Q: On one helix of this target a histidine sits at the centre of the site, with methionines close by and a lysine a few residues before it. What are the target and the binder? The two chains are below.
Target sequence: MDFNLEFSREADIEFNTIDCFFCAIGVGARFHKDFHLQMMRIQSNPFQFQVRYGDIRIVHLKDFKYSIHYNVVNETITVLRILNQHQSY
Starting binder sequence: QVQLQESGGGLVQAGGSLRLSCTASGRTFGIYVMGWFRQAPGKEREFVATVADDDSRTDYADSVKGRFTISRDNAKNTVYLQMNSLKPEDTAVYYCAALTVRGLSLTNLTLYWGQGTQVTVSS

Modelled complex:
């Protein structure tokens, strides 16, 4: 089953901010790859990761201390936040 | 648009090995991640392995770590899955997948799927 993919305004801003930071210190390409590997897993089966709070599921990046927060509503995956793993939510 | 074609599936006895291949064609620029997924009858599709475009980054499902190895030949637009020490639980249709980035936004992602190749592991 194909899912539509959306990014919230907050998540789009967060991605670009994190990307800018990691590119500035020379690791942007590695951040992109880690992020995209996790996005592939989410898009393949968004239900494989259990709900953590509300209707939100969380996937951690492997090499960076960031997590992807998303939900699934009506065959649409919405990436809601991209947060440092030590942040409260 | 990207087309994916799997090959290498078949019947093998438990403990045996198979090597799956998946070749991408069409607009293959912008493929960032390729991977393998599998679906057994009556079960949801599950992640098996992924590899980034420079094969320096790989990820595996816990159930296959140490037994399966993913690799990629970018010159051939091909991803491979070497499956060793096969178990009956590995029986499934194996699907190749490719994640592309379209345009200038790294969040504009499209996931493409192959048609699948059957792997059957007999006890």
């Amino acid at each position: 089953m194909d899912f539509n993919l959306e990014f919230s305004r907050e998540a789009d801003i967060e991605f670009n901010t994190i990307d800018c930071f990691f590119c500035a210190i020379g690791v942007g390409a590695r951040f992109h790859k880690d992020f995209h590997l996790q996005m592939m897993r989410i898009q393949s089966n968004p239900f494989q990761f259990q709900v953590r709070y509300g209707d939100i599921r969380i996937v951690h990046l492997k090499d960076f201390k960031y997590s992807i927060h998303y939900n699934v509503v009506n065959e649409t995956i919405t990436v809601l936040r991209i947060l440092n793993q030590h942040q409260s939510y | 648009q990207v087309q994916l074609q799997e090959s290498g599936g078949g019947l093998v006895q438990a403990g045996g090995s198979l090597r799956l291949s998946c070749t991408a064609s069409g607009r293959t620029f912008g493929i960032y991640v390729m991977g393998w997924f599998r679906q057994a009858p009556g079960k949801e599709r599950e992640f098996v392995a992924t590899v980034a475009d420079d094969d320096s980054r790989t990820d595996y499902a816990d159930s296959v770590k140490g037994r399966f190895t993913i690799s990629r030949d970018n010159a051939k637009n091909t991803v491979y899955l070497q499956m060793n020490s096969l178990k009956p639980e590995d029986t499934a249709v194996y699907y190749c997948a490719a994640l592309t980035v379209r345009g200038l936004s790294l969040t504009n992602l499209t996931l493409y799927w192959g048609q699948g190749t059957q792997v059957t592991v007999s006890s």

A: The target is a RelE/ParE family toxin from Aequorivita, and the binder is a nanobody. The histidine is target H36; its neighbours include target K33, L37, M39 and M40. Numbering simply counts along each chain. The complexes are computer models, and every binding effect is a prediction scored from them, not a measurement.

Q: What does the parent sequence place there?

A: In the model, binder Y32, V33, L99, L106 and L109 all pack against H36. Binder D53 and D54 form salt bridges with target K33, and L111 lies over M40, Q43 and S44.

Q: Does R57Y/L111R, one substitution in CDR2 and one in CDR3, make the binder bind the target better?

A: No, it is predicted to bind far worse, so the parent sequence stays. R57 forms a salt bridge with target D63, though it also sits near the like charge of target R30. L111 packs on target M40, Q43 and S44. The variant gives no reliable model, so its new contacts can't be read. One likely problem is the charge R111 brings to a spot where leucine packed on a methionine, but the pair doesn't separate the two effects.

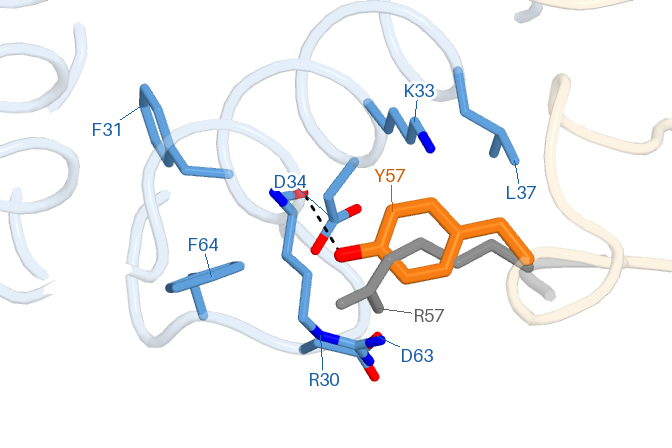
R57Y, with the old side chain in gray, the new one in orange and target residues including R30, K33 and D63 in blue. Throughout, dashed lines are the polar contacts of just the one model drawn; the description keeps to bonds found in a majority of the models.

Q: Assume D53Q/L99V is introduced, in CDR2 and CDR3. Is binding predicted to drop?

A: Yes, it is predicted to drop sharply, and the parent sequence is kept. D53 forms a salt bridge with target K33, while L99 packs on target H36, M39 and M40. No trustworthy placement emerges for the variant. Glutamine has no charge to pair with the lysine, which may contribute, but L99V could equally be responsible.

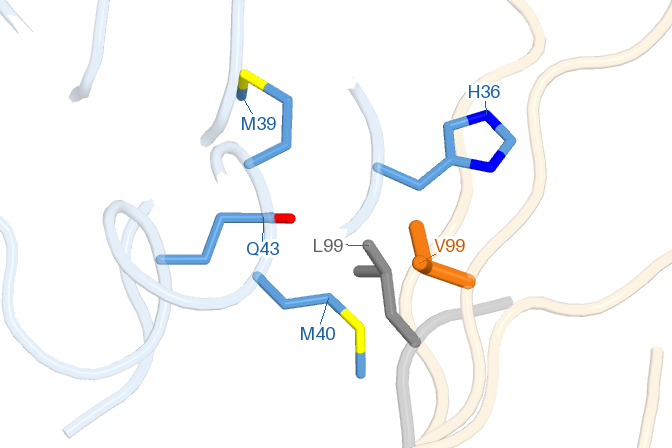
L99V beside target H36, M39, M40 and Q43.

Q: Is V33Q/D55E, in CDR1 and CDR2, expected to be affinity-enhancing or affinity-reducing?

A: It is expected to be enhancing, and both substitutions join the parent sequence. V33 packs on target H36, L37 and M40. Q33 keeps M40, and its side chain hydrogen-bonds to the backbone of target K33. Residue 55 has no steady target contact before or after. The salt bridge from D53 to K33 is lost, yet the prediction still improves. The polar Q33 side chain probably helps by gaining that hydrogen bond, though D55E came with it.

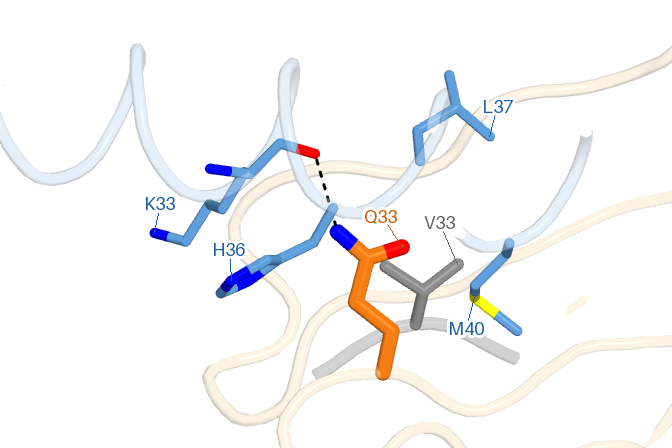
V33Q beside target K33, H36, L37 and M40.

Q: Does L111I, in CDR3, make this new parent sequence bind better?

A: No, the prediction is much worse, and the substitution is not kept. L111 packs on target M40 and Q43; with I111 the model no longer settles on a dependable pose. Leucine and isoleucine are equally apolar and similar in size, so the contacts don't explain so large a fall.

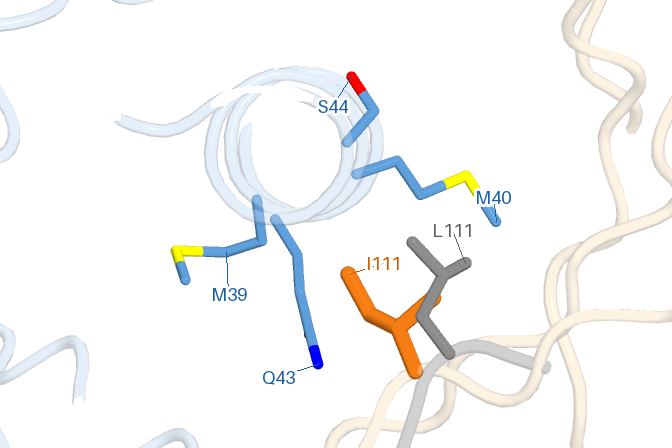
L111I beside target M39, M40, Q43 and S44.

Q: Assume Y32K/R57S, in CDR1 and CDR2, is introduced. Is binding predicted to drop?

A: No, it is predicted to rise, and both substitutions are carried forward. Y32 only grazes target H36, while K32 packs on it. R57 has salt bridges with target D34 and D63 but lies close to the like charge of K62. S57 gives up those bridges, and hydrogen-bonds to and packs on target K33. Removing a positive charge from a lysine-rich patch may help, but the pair doesn't show which substitution matters more.

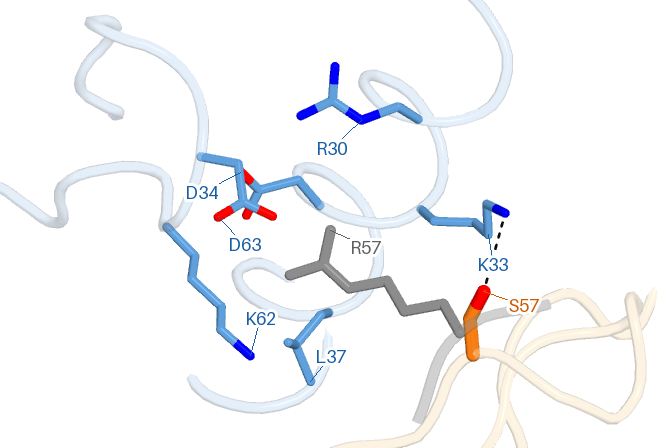
R57S beside target residues including K33, D34, K62 and D63.

Q: Is D59E/T110Q, in CDR2 and CDR3, expected to be affinity-enhancing or affinity-reducing?

A: It is expected to be neither, so the parent sequence stays as it is. D59 packs on target L37 and forms a salt bridge with target K62. E59 does both and also packs on K62. T110 has only a marginal contact with target Q43, which Q110 loses. Keeping the same negative charge at 59 probably accounts for the small effect.

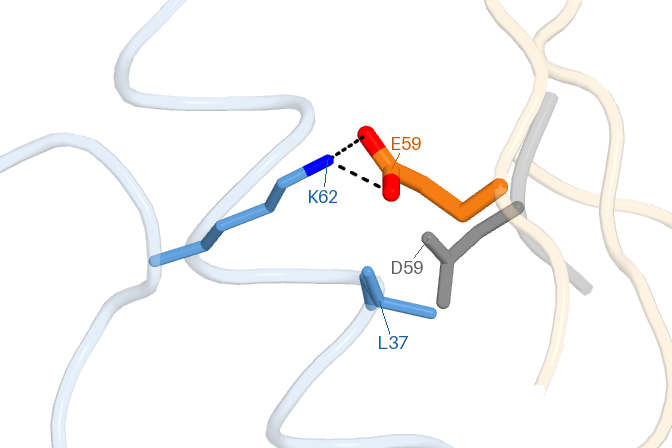
D59E beside target L37 and K62.

Q: Does K32G/T110H, in CDR1 and CDR3, make the binder bind better?

A: No, it is predicted to bind far worse, and it is dropped. K32 packs on target H36, and G32 has no side chain to do so. Binder L106 also loses its backbone hydrogen bond to H36, and T107 its packing on target F35. V101 newly packs on H36, without rescuing the prediction. The missing side chain at 32 is a plausible cause, but T110H changed too.

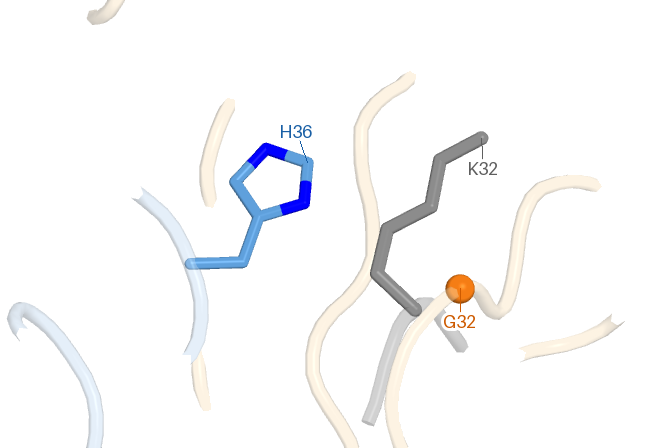
K32G beside target H36.

Q: Assume Q33E, in CDR1, is introduced. Is binding predicted to drop?

A: No, it is predicted to stay level, and Q33 is retained. Q33 hydrogen-bonds to the backbone of target K33 and packs on H36 and M40. E33 instead forms a salt bridge with K33 and keeps only M40. Meanwhile binder D54 loses its own salt bridge to K33. One acidic partner for the lysine seems to replace another, which would fit the flat result.

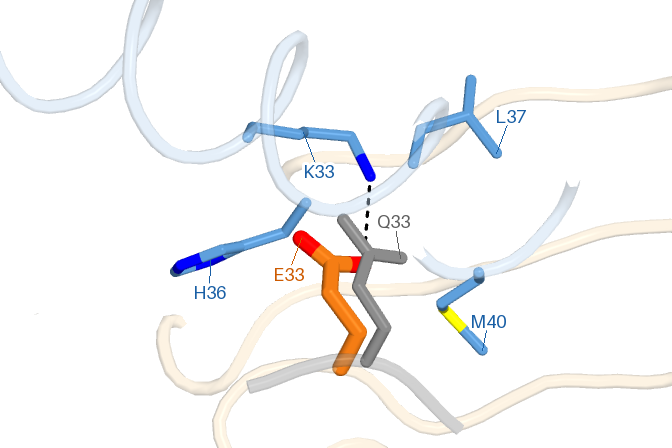
Q33E beside target K33, H36, L37 and M40.

Q: Is G35L/L106D, in CDR1 and CDR3, expected to be affinity-enhancing or affinity-reducing?

A: It is expected to be strongly reducing, and the parent sequence stands. G35 lies near target M40 with hardly any contact. L106 packs on target F15, H32 and H36, and its backbone hydrogen-bonds to H36. The variant has no pose worth interpreting. Aspartate puts a negative charge where leucine packed on a phenylalanine, a likely penalty, though G35L may share the blame.

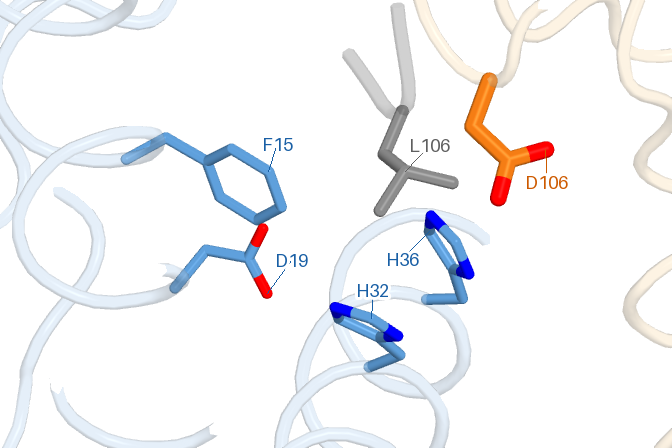
L106D, laid onto the earlier design's pose, beside target F15, D19, H32 and H36.

Q: Does L99Q/L106K, both in CDR3, make the binder bind better?

A: No, it is predicted to bind worse, and it is set aside. Q99 still packs on target H36 and M40, and adds hydrogen bonds to the H36 backbone and to Q43. K106 keeps F15 and H32 and gains a salt bridge with target D19, but loses H36, including the backbone hydrogen bond. These new polar contacts apparently don't repay what is lost, and the two substitutions can't be separated.

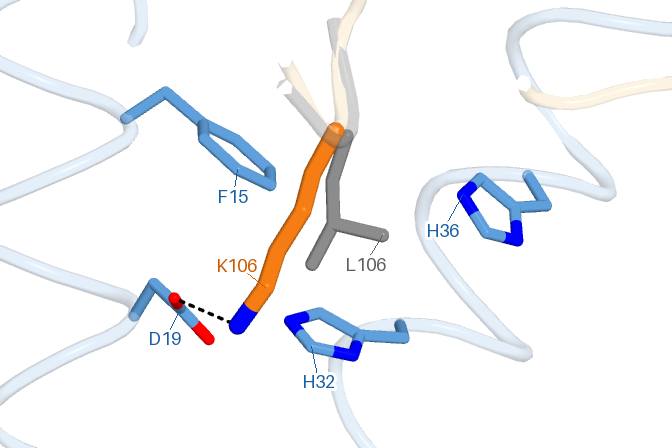
L106K beside target F15, D19, H32 and H36.

Q: Assume G35R/L109S, in CDR1 and CDR3, is introduced. Is binding predicted to drop?

A: Yes, it is predicted to drop a great deal, so neither substitution is kept. L109 packs on target L5, H36 and M39, while G35 hardly meets M40. The variant's model is too uncertain to show what replaces them. Serine is small and polar, so it probably can't fill leucine's apolar role, but G35R is not ruled out as the cause.

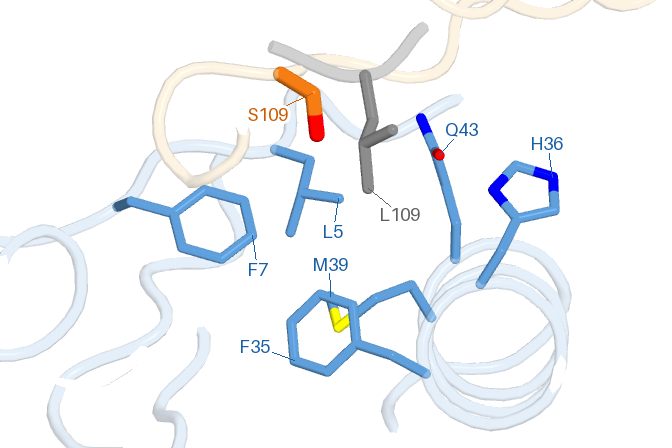
L109S beside target residues including L5, F7, H36 and M39.

Q: Is L109F/T110V, both in CDR3, expected to be affinity-enhancing or affinity-reducing?

A: It is expected to be strongly reducing, and it is rejected. F109 actually packs on more of the target: L5, H36 and M39 as before, plus F7 and F35. V110 loses the slight touch on Q43. Nearby, L106 loses H32 and its backbone hydrogen bond to H36, and T107 loses F15. The larger ring may crowd these neighbours, though T110V came with it.

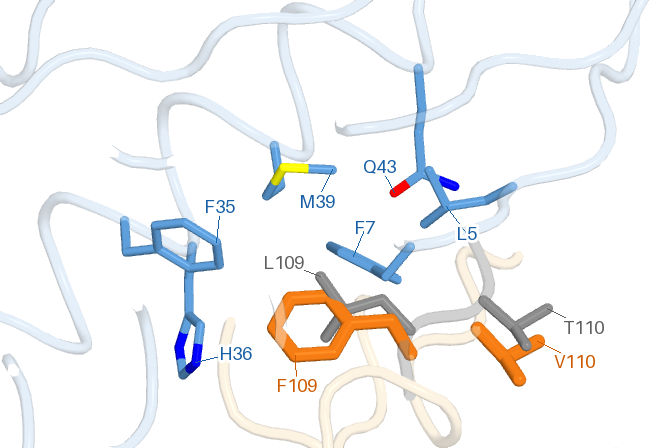
L109F/T110V beside target residues including L5, F7, F35, H36 and M39.

Q: Does L111I, tried again on the parent sequence that now has K32 and S57, make the binder bind better?

A: Yes, binding is predicted to go up, and I111 joins the parent sequence. I111 keeps target M40 and Q43 and adds M39. Binder F37 gains target R41, and R45 gains M1, while T50 loses L37 and L106 loses H32. The added apolar contact with M39 may help. Why the same substitution looked so poor before Y32K/R57S is not explained by the contacts.

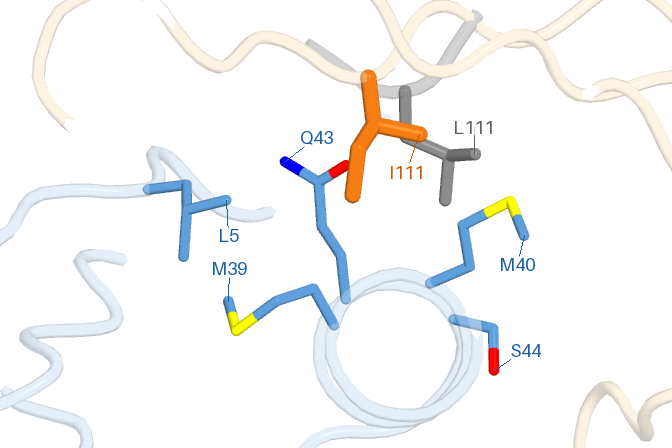
L111I beside target residues including M39, M40 and Q43.

Q: Assume M34A/L104S, in CDR1 and CDR3, is introduced. Is binding predicted to drop?

A: No, it is predicted to hold steady, so the parent sequence is unchanged. Residue 34 has no steady target contact either way, and residue 104 only brushes target D12 and N16 before and after. Binder T50 swaps M40 for L37. Positions with so little contact probably have little to lose.

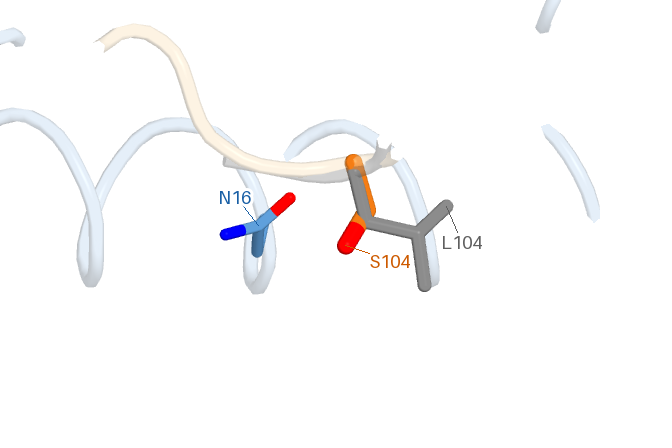
L104S beside target N16.

Q: Is D54S/T100R, in CDR2 and CDR3, expected to be affinity-enhancing or affinity-reducing?

A: It is expected to be neither, and the parent sequence remains. In this parent neither D54 nor T100 holds a steady target contact, and neither do S54 and R100. The T58 backbone gains a hydrogen bond to target K33, while T50 loses M40. As both sites lack contact, a small effect is unsurprising.

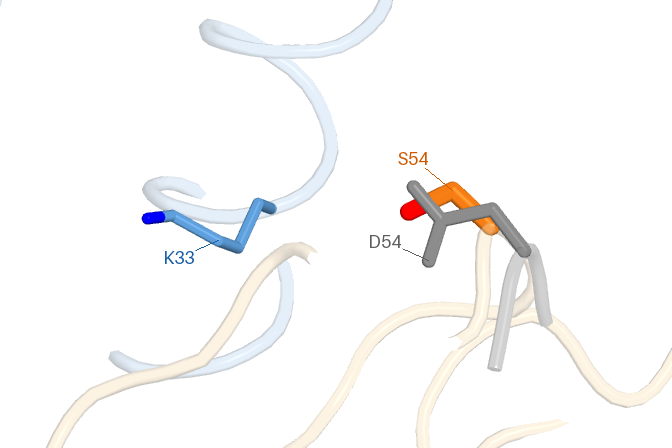
D54S beside target K33.

Q: Does S57T/L106F, in CDR2 and CDR3, make the binder bind better?

A: No, it is predicted to bind worse, and it is not adopted. T57 still packs on target K33 and adds a hydrogen bond to it. L106 packs on target F7, D12, F15 and F35, with a backbone hydrogen bond to D12. F106 shifts to F15, H32 and H36, with its backbone bond now to H36. T107 gains F7, F15 and D12, but Q33 loses H36, and R45 and W113 lose M1. The bulkier ring may disturb the fit, though the pair leaves this open.

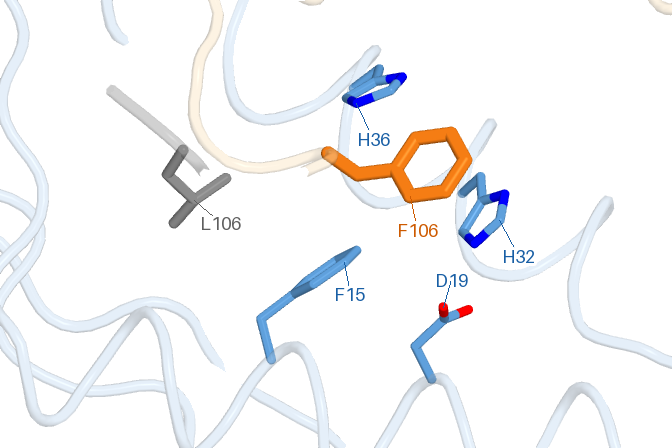
L106F, with the old binder laid onto the new pose, beside target F15, D19, H32 and H36.

Q: Which design is best overall?

A: The parent sequence carrying Y32K, V33Q, D55E, R57S and L111I. It is predicted to bind far better than the starting design, with a confidently modelled interface.
Final binder sequence: QVQLQESGGGLVQAGGSLRLSCTASGRTFGIKQMGWFRQAPGKEREFVATVADDESSTDYADSVKGRFTISRDNAKNTVYLQMNSLKPEDTAVYYCAALTVRGLSLTNLTIYWGQGTQVTVSS

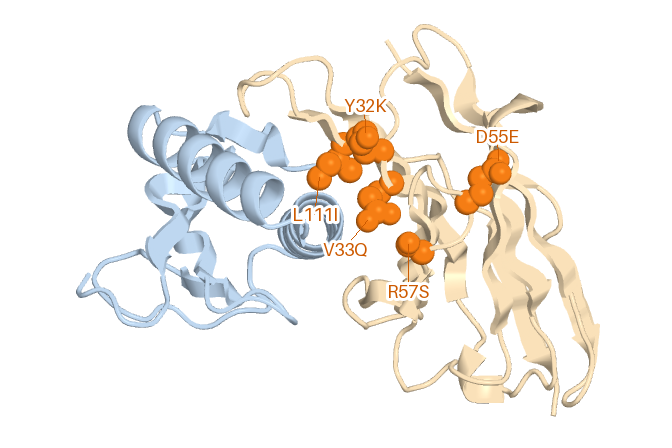
The whole final complex, with the target in pale blue, the binder in pale orange and the side chains that differ from the start as orange spheres.

Q: What does this target want from a binder?

A: The predictions favor an apolar CDR3 surface over target H36, M39, M40 and the nearby phenylalanines. Leucine is the best choice tried at 99, 106 and 109. Polar, charged or resized replacements there all appear in losing variants, but always in pairs, so no single one is proven harmful. At 111, isoleucine is favored only alongside K32 and S57.

Around target K33, a polar or acidic side chain at binder position 33 suits, since glutamine and glutamate score alike. Serine at 57 fits the winning background. At 59, an acid matches target K62. At 32, a side chain that reaches H36 seems useful, and glycine is best avoided.

Keep G35 small, with the caution that both larger replacements were tested in pairs. Positions 34, 54, 100 and 104 look tolerant, so they offer little to gain. Above all, more contacts don't guarantee a better prediction: F109 touches more of the target, and its variant still falls far behind.